The target was a transposase family protein from Alcanivorax sp.

Target sequence: MPDATFPWTGWEGFLPGHFSRLSASECLIQLQPDPSYTPHCSGCLQACSLIHDVNVRRIRDRDLFEYRTWLEVPVRRLRCPRCGVRREALSWLSVYSRLTERLRQQAECNPPEN

Starting minibinder sequence: SSKMKKIAEKVAEKYGVNLMNLFLLAYKFLIKYEGLSEKERVKKFMKYLEKEYGVKFSKEEIEEFQ

In silico complex, binder last:
Amino acid sequence: MPDATFPWTGWEGFLPGHFSRLSASECLIQLQPDPSYTPHCSGCLQACSLIHDVNVRRIRDRDLFEYRTWLEVPVRRLRCPRCGVRREALSWLSVYSRLTERLRQQAECNPPEN
Amino acid sequence: SSKMKKIAEKVAEKYGVNLMNLFLLAYKFLIKYEGLSEKERVKKFMKYLEKEYGVKFSKEEIEEFQ
């Protein structure tokens, strides 16, 4: 069987790992760092490969079928020579957000009726 | 809609493919092709499964899902 992976960059810097159903209404995707990707400092936006620590965050993404979709994201803090210890910059997840940028934009552009 | 879910479940059962991998694939189609109708997304999903997984859908299955 051909590899089921589909070229997709929706979680830049990360690869999907384990996918599981948490309940009848929720699912979880555990992400892992893409080993071919070099993180960037959120302060200066320069590439930085010195990892200070990893903090696993639970982030909501757009829904799948009837499931509310959660991501477990091992977000890195970097030892940036210019900025000190800073979270990695992610194009799809703002520093303090608990929602992916695509979900946040969906809520702003198409708010729920009632 | 649950059409991609039903397709994934049928393919997993019939071909022994991991269901959660098919759910992840369906998620990627949902996000990538959100601008298309559900009918067109399902059609693309089924064609991908035919091409990449060697799935063969019967005439009845095509009529059911498309």

All structures and binding effects described here were predicted by computation, and none was measured.

The first design, the Tyr48Trp variant, showed essentially unchanged predicted binding relative to the starting binder, which served as the reference. In the binder's third helix, Tyr48 had rested against target Phe6 and formed a hydrogen bond to the backbone of target Thr5. Tryptophan gave up that bond but lay against both residues. Either the bond was worth little or the broader ring made up for it. The swap was not carried forward.

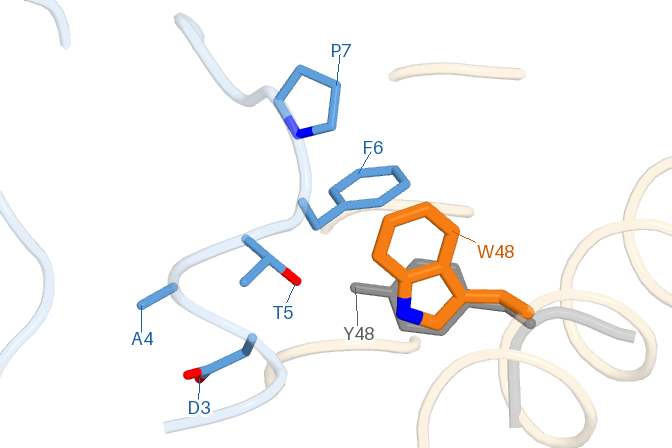
Tyr48Trp beside target Thr5, Phe6 and their neighbours, with the old side chain in gray, the new one in orange and target residues in blue. Only one of the repeated predictions is pictured each time, with dashes for its possible hydrogen bonds; the text counts only contacts that most of the models share.

Variant Phe29Val was predicted to be affinity-preserving. Phe29, in the binder's second helix, had touched target Phe6, and the smaller valine still reached it, so an aromatic ring did not seem necessary here. Elsewhere, binder Met4 gained a contact with target Phe65, while binder Tyr27 lost its hydrogen bond to target Asp61. The reference stayed as it was.

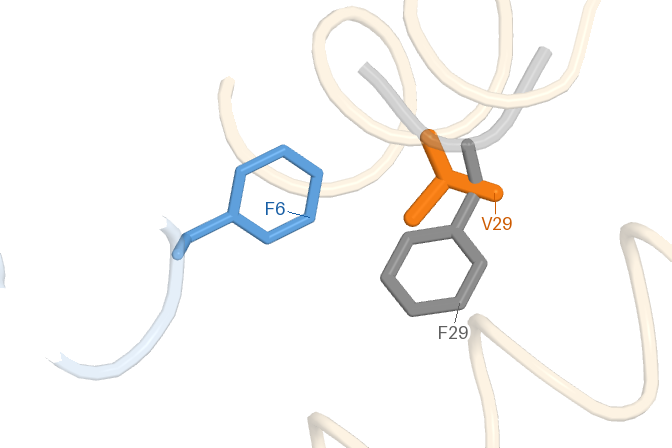
Phe29Val shown with target Phe6.

Lys5Ala appeared detrimental to predicted binding. From the binder's first helix, Lys5 had lain along target Phe65 and Glu66 and formed a salt bridge with the latter. Lysine suits such a pair because its carbon chain can cover an aromatic ring while its charged tip meets a carboxylate. Alanine kept only the Phe65 contact, and binder Met4 now touched that ring as well. Losing the interaction with Glu66 was the likely cost, and Lys5 was retained.

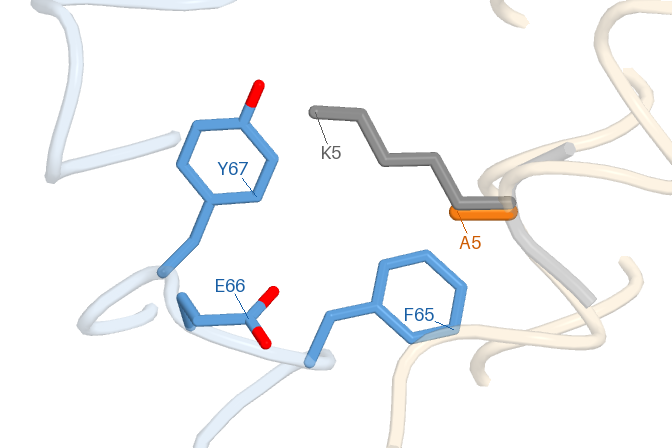
Lys5Ala shown with target Phe65, Glu66 and Tyr67.

The Tyr27His variant showed greatly reduced predicted binding to the target. Tyr27, in the binder's second helix, had sat among target Trp11, Asp61, Arg62, Leu64 and Thr69, with hydrogen bonds to Asp61 and the backbone of Arg62. With histidine, the binder could not be placed reliably on the target, so there were no new contacts to interpret. The smaller, more polar ring probably could not replace tyrosine's combination of reach, nonpolar surface and hydrogen bonding. The swap was dropped.

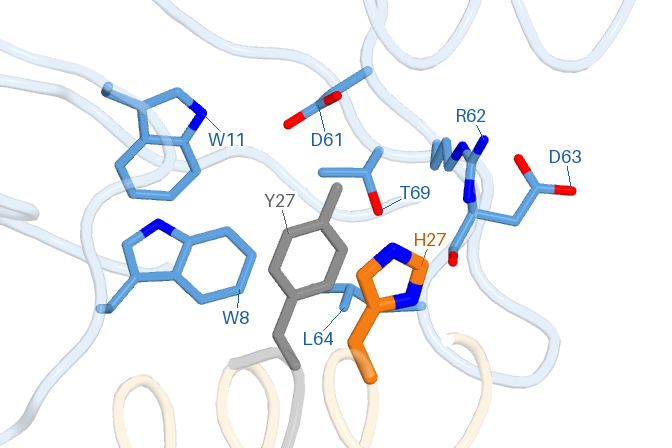
Tyr27His shown with target residues including Trp11, Asp61, Arg62, Leu64 and Thr69.

Variant Lys51Met was classed as affinity-preserving in the predictions. Position 51 lay in the binder's third helix, where neither lysine nor methionine made a consistent contact with the target. Binder Leu25 lost its contact with target Phe6 without evident cost. Removing a charge that had no partner across the interface seemed to matter little, and the reference was unchanged.

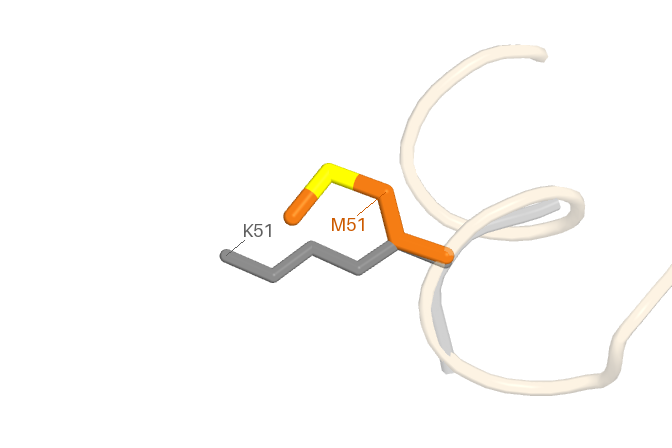
Lys51Met, with no target residue near enough to be drawn.

Lys51Phe appeared inconsequential for modelled binding. Like the lysine it replaced, the phenylalanine found no lasting partner on the target, so its hydrophobic ring had nothing there to cover. Elsewhere, binder Tyr33 came into contact with target Phe6 as binder Leu25 left it, and the hydrogen bond from binder Tyr27 to target Asp61 disappeared. These shifts had no clear net effect, and the swap was not kept.

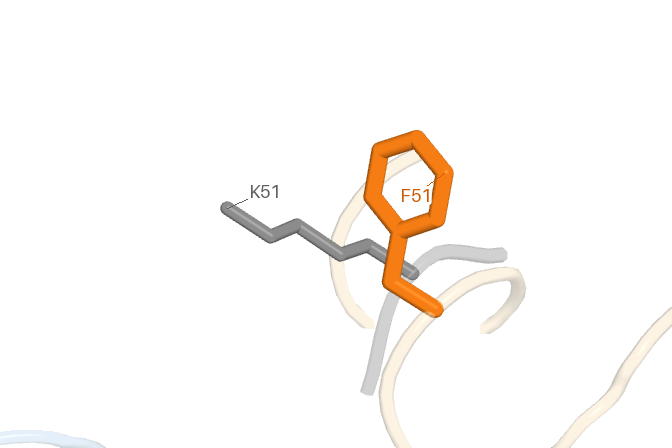
Lys51Phe, with no target residue close enough to appear.

The Glu34Gln variant showed about the same computed binding as the reference. Glu34, in the loop after the binder's second helix, had formed a salt bridge with target Arg62. Glutamine, similar in length but neutral, made a hydrogen bond to the same arginine. A polar partner therefore seemed sufficient at this spot, even without a negative charge. The reference kept Glu34.

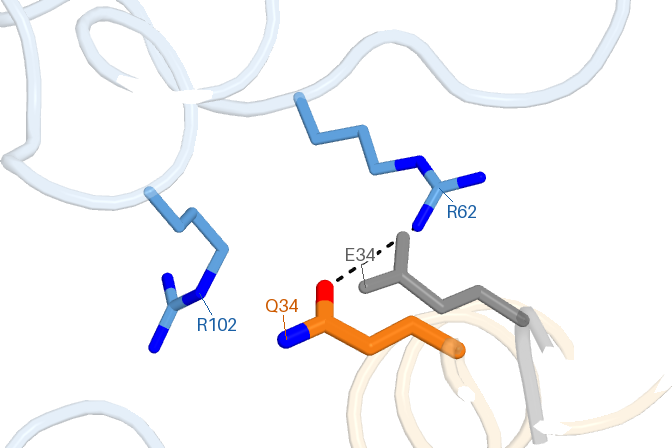
Glu34Gln shown with target Arg62 and Arg102.

Variant Lys28Arg was modelled as affinity-preserving. Lys28, in the binder's second helix, had leaned on the rings of target Phe6 and Trp8. Arginine kept those contacts and added a salt bridge with target Asp3 and a hydrogen bond to the Trp8 backbone. Binder Asn21 also met target Met1, while binder Leu25 parted from Phe6. The extra polar interactions brought no clear gain, possibly because they only repaid the cost of taking water away from charged groups. The swap was not carried forward.

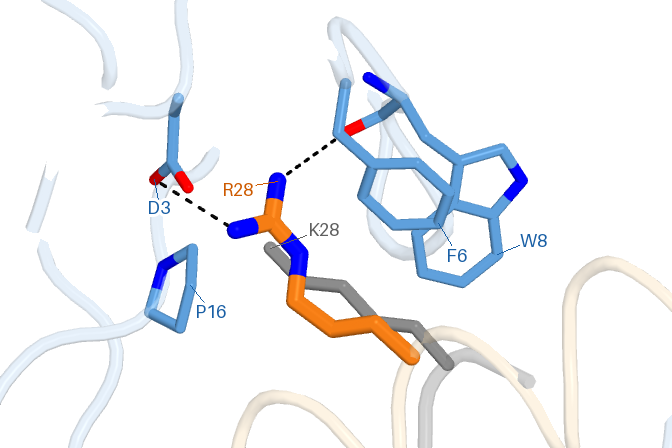
Lys28Arg shown with target Asp3, Phe6, Trp8 and Pro16.

Lys28Met appeared beneficial to predicted binding. Methionine preserved the lysine's contacts with target Phe6 and Trp8 and also reached target Pro2. A flexible, uncharged side chain plausibly suited this patch of aromatic rings and proline better than either lysine or arginine did. Binder Lys32 also gained a hydrogen bond to the backbone of target Pro7, which may have contributed. Binder Leu25 lost touch with Phe6, and binder Lys5 no longer lay along target Glu66, although their salt bridge remained. This design became the reference.

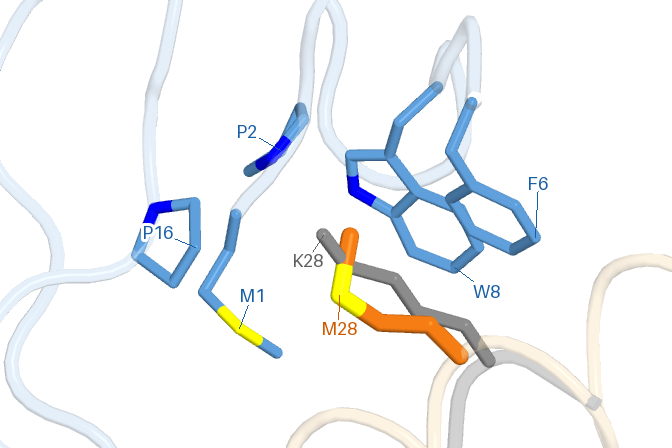
Lys28Met shown with target Met1, Pro2, Phe6, Trp8 and Pro16.

The Tyr27His variant, now made with Met28 in place, showed reduced predicted binding to the target. In the reference, binder Tyr27 had contacted target Trp11, Ile29, Arg62, Leu64 and Thr69, with hydrogen bonds to Asp61 and the Arg62 backbone. Histidine held on to Trp11, Leu64, Thr69 and the Asp61 bond, but lost Ile29 and both interactions with Arg62. This suggested that bonding to Asp61 was not enough and that the site called for tyrosine's greater length. The swap was dropped again.

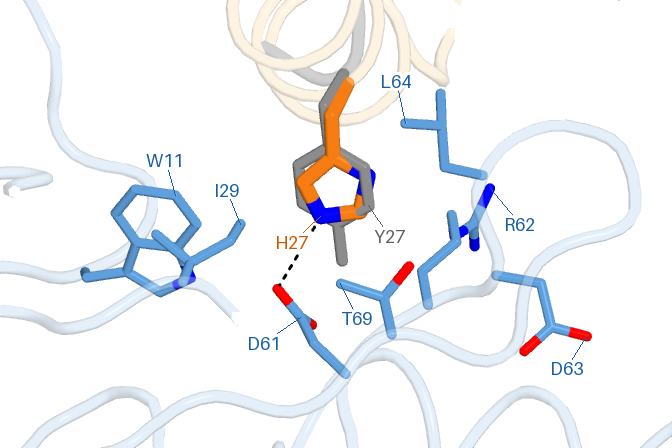
Tyr27His shown with target residues including Trp11, Ile29, Asp61, Arg62 and Leu64.

Variant Lys5Asn was predicted to be strongly affinity-lowering. Asparagine still touched target Phe65, as binder Met4 now did too, but the short, neutral side chain could not reproduce the lysine's salt bridge with target Glu66. As with alanine, the missing charge pair was the probable cause. The contacts did not explain why the drop was larger this time, and the two swaps had been made on different references. Lys5 stayed.

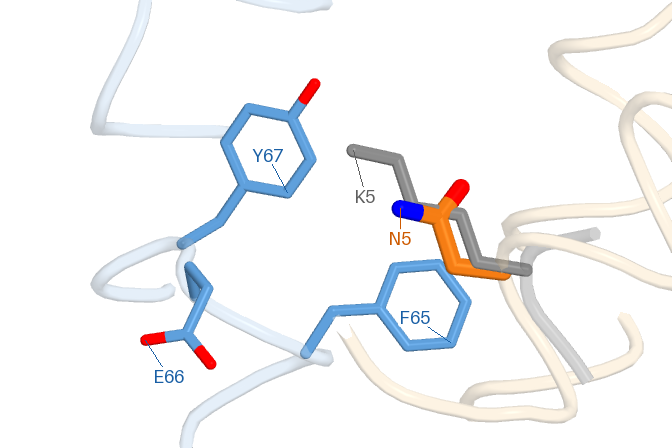
Lys5Asn shown with target Phe65, Glu66 and Tyr67.

Met20Asp appeared beneficial to computed binding. Early in the binder's second helix, Met20 had rested against target Phe19 and Arg21. Aspartate maintained the Phe19 contact and formed a salt bridge with Arg21, while binder Leu19 and Phe23 both gained contacts with that arginine. The negative charge may have held the arginine where these neighbours could close around it, something a nonpolar methionine could not do as well. This design, carrying Met20Asp+Lys28Met, became the reference.

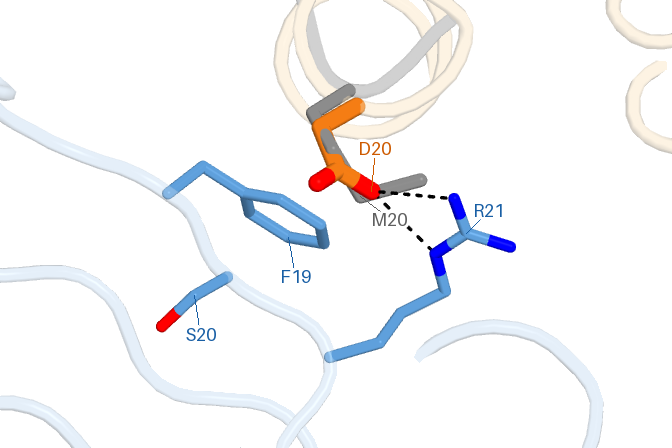
Met20Asp shown with target Phe19, Ser20 and Arg21.

The Glu52Leu variant showed little change in predicted binding. Glu52, in the binder's third helix, had only grazed target Thr5, and leucine made no persistent contact at all. As at neighbouring position 51, a hydrophobic side chain seemed to offer nothing without target surface to bury. The swap was not kept.

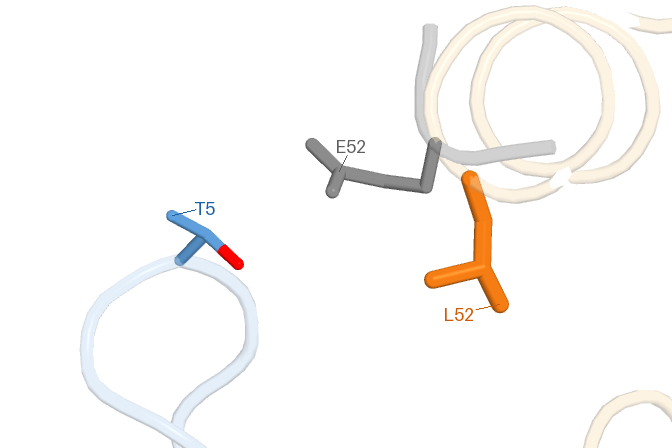
Glu52Leu shown with target Thr5.

Variant Leu19Val was computed to be affinity-preserving. Leu19, in the binder's second helix, had lain against target Arg21, whereas the shorter valine merely brushed it. That this contact could fade without clear cost suggested it had been a minor part of the gain from Met20Asp. The reference kept Leu19.

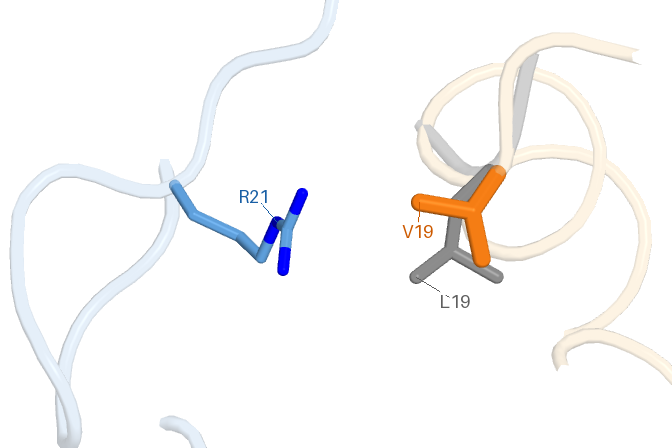
Leu19Val shown with target Arg21.

Met4Leu appeared inconsequential for predicted binding. In the binder's first helix, Met4 had touched target Phe65, and leucine did the same. Both are nonpolar and similar in size, and either seemed adequate beside that ring. The reference was unchanged.

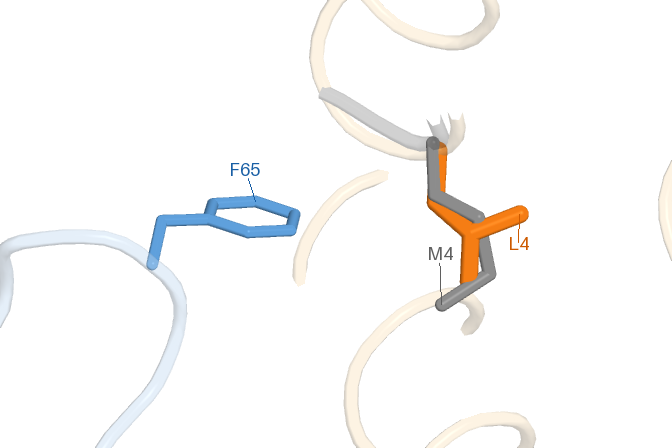
Met4Leu shown with target Phe65.

The Lys5Trp variant showed sharply reduced modelled binding to the target. Tryptophan spread across target Leu64, Phe65 and Tyr67, but the salt bridge with target Glu66 was gone. The rest of the interface shifted too. Binder Leu24 reached target Met1, and binder Leu30 met target Arg62, with a backbone hydrogen bond between them. Meanwhile, binder Phe23 lost target Phe65 and Tyr67, and binder Leu19 lost target Arg21. The missing salt bridge, common to every swap at position 5, was again a likely cause, and the bulky ring may also have crowded Phe23 away from its partners. The swap was dropped.

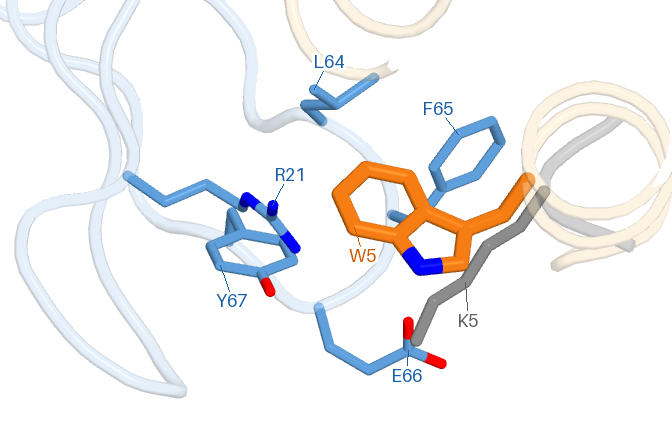
Lys5Trp shown with target Arg21, Leu64, Phe65, Glu66 and Tyr67.

The best design overall was Met20Asp+Lys28Met. Its predicted binding was far better than that of the starting binder, and its interface was modelled with confidence.

Final sequence: SSKMKKIAEKVAEKYGVNLDNLFLLAYMFLIKYEGLSEKERVKKFMKYLEKEYGVKFSKEEIEEFQ

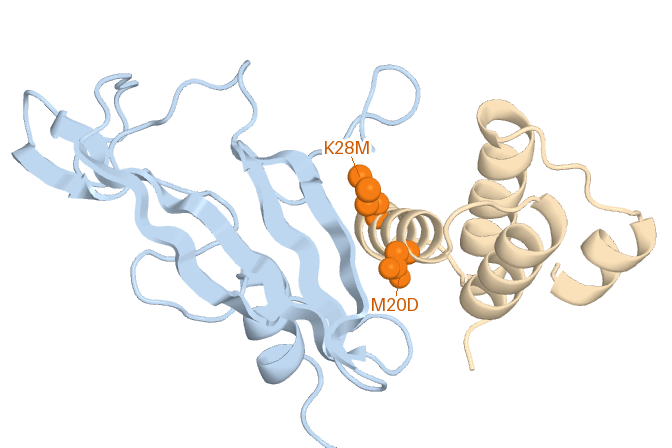
The whole final complex, with the target in pale blue, the binder in pale orange and the side chains from Met20Asp+Lys28Met as orange spheres.

Against this target, the predictions favored a binder whose second helix covered aromatic and other nonpolar surfaces, supported by well-placed charge pairs. At binder position 27 they favored tyrosine, which was long enough to contact target Trp11, Ile29 and Leu64 while hydrogen-bonding to the Arg62 backbone. At position 28 they preferred nonpolar methionine to a positive side chain, facing target Pro2, Phe6, Trp8 and Pro16. Position 20 did better with aspartate opposite target Arg21, and position 5 with lysine, whose length and charge matched target Phe65 and Glu66. Binder Phe23 and Leu24 near target Phe19, and binder Ile31 near target Trp8, supplied further hydrophobic contact, though they were never swapped and their importance was not tested.

The predictions argued against shortening binder Tyr27 to histidine and against replacing binder Lys5 with a neutral residue, whether small, polar or bulky. They tolerated the swaps tried at binder positions 4, 19, 29, 34 and 48, and gave no reward for hydrophobic residues at 51 or 52. Added contacts alone were a poor guide, as Lys28Arg and Lys5Trp showed. The predicted gains came from matching each side chain to the surface it faced, removing a charge beside the target's Phe6 and Trp8 and adding an opposite charge beside its Arg21.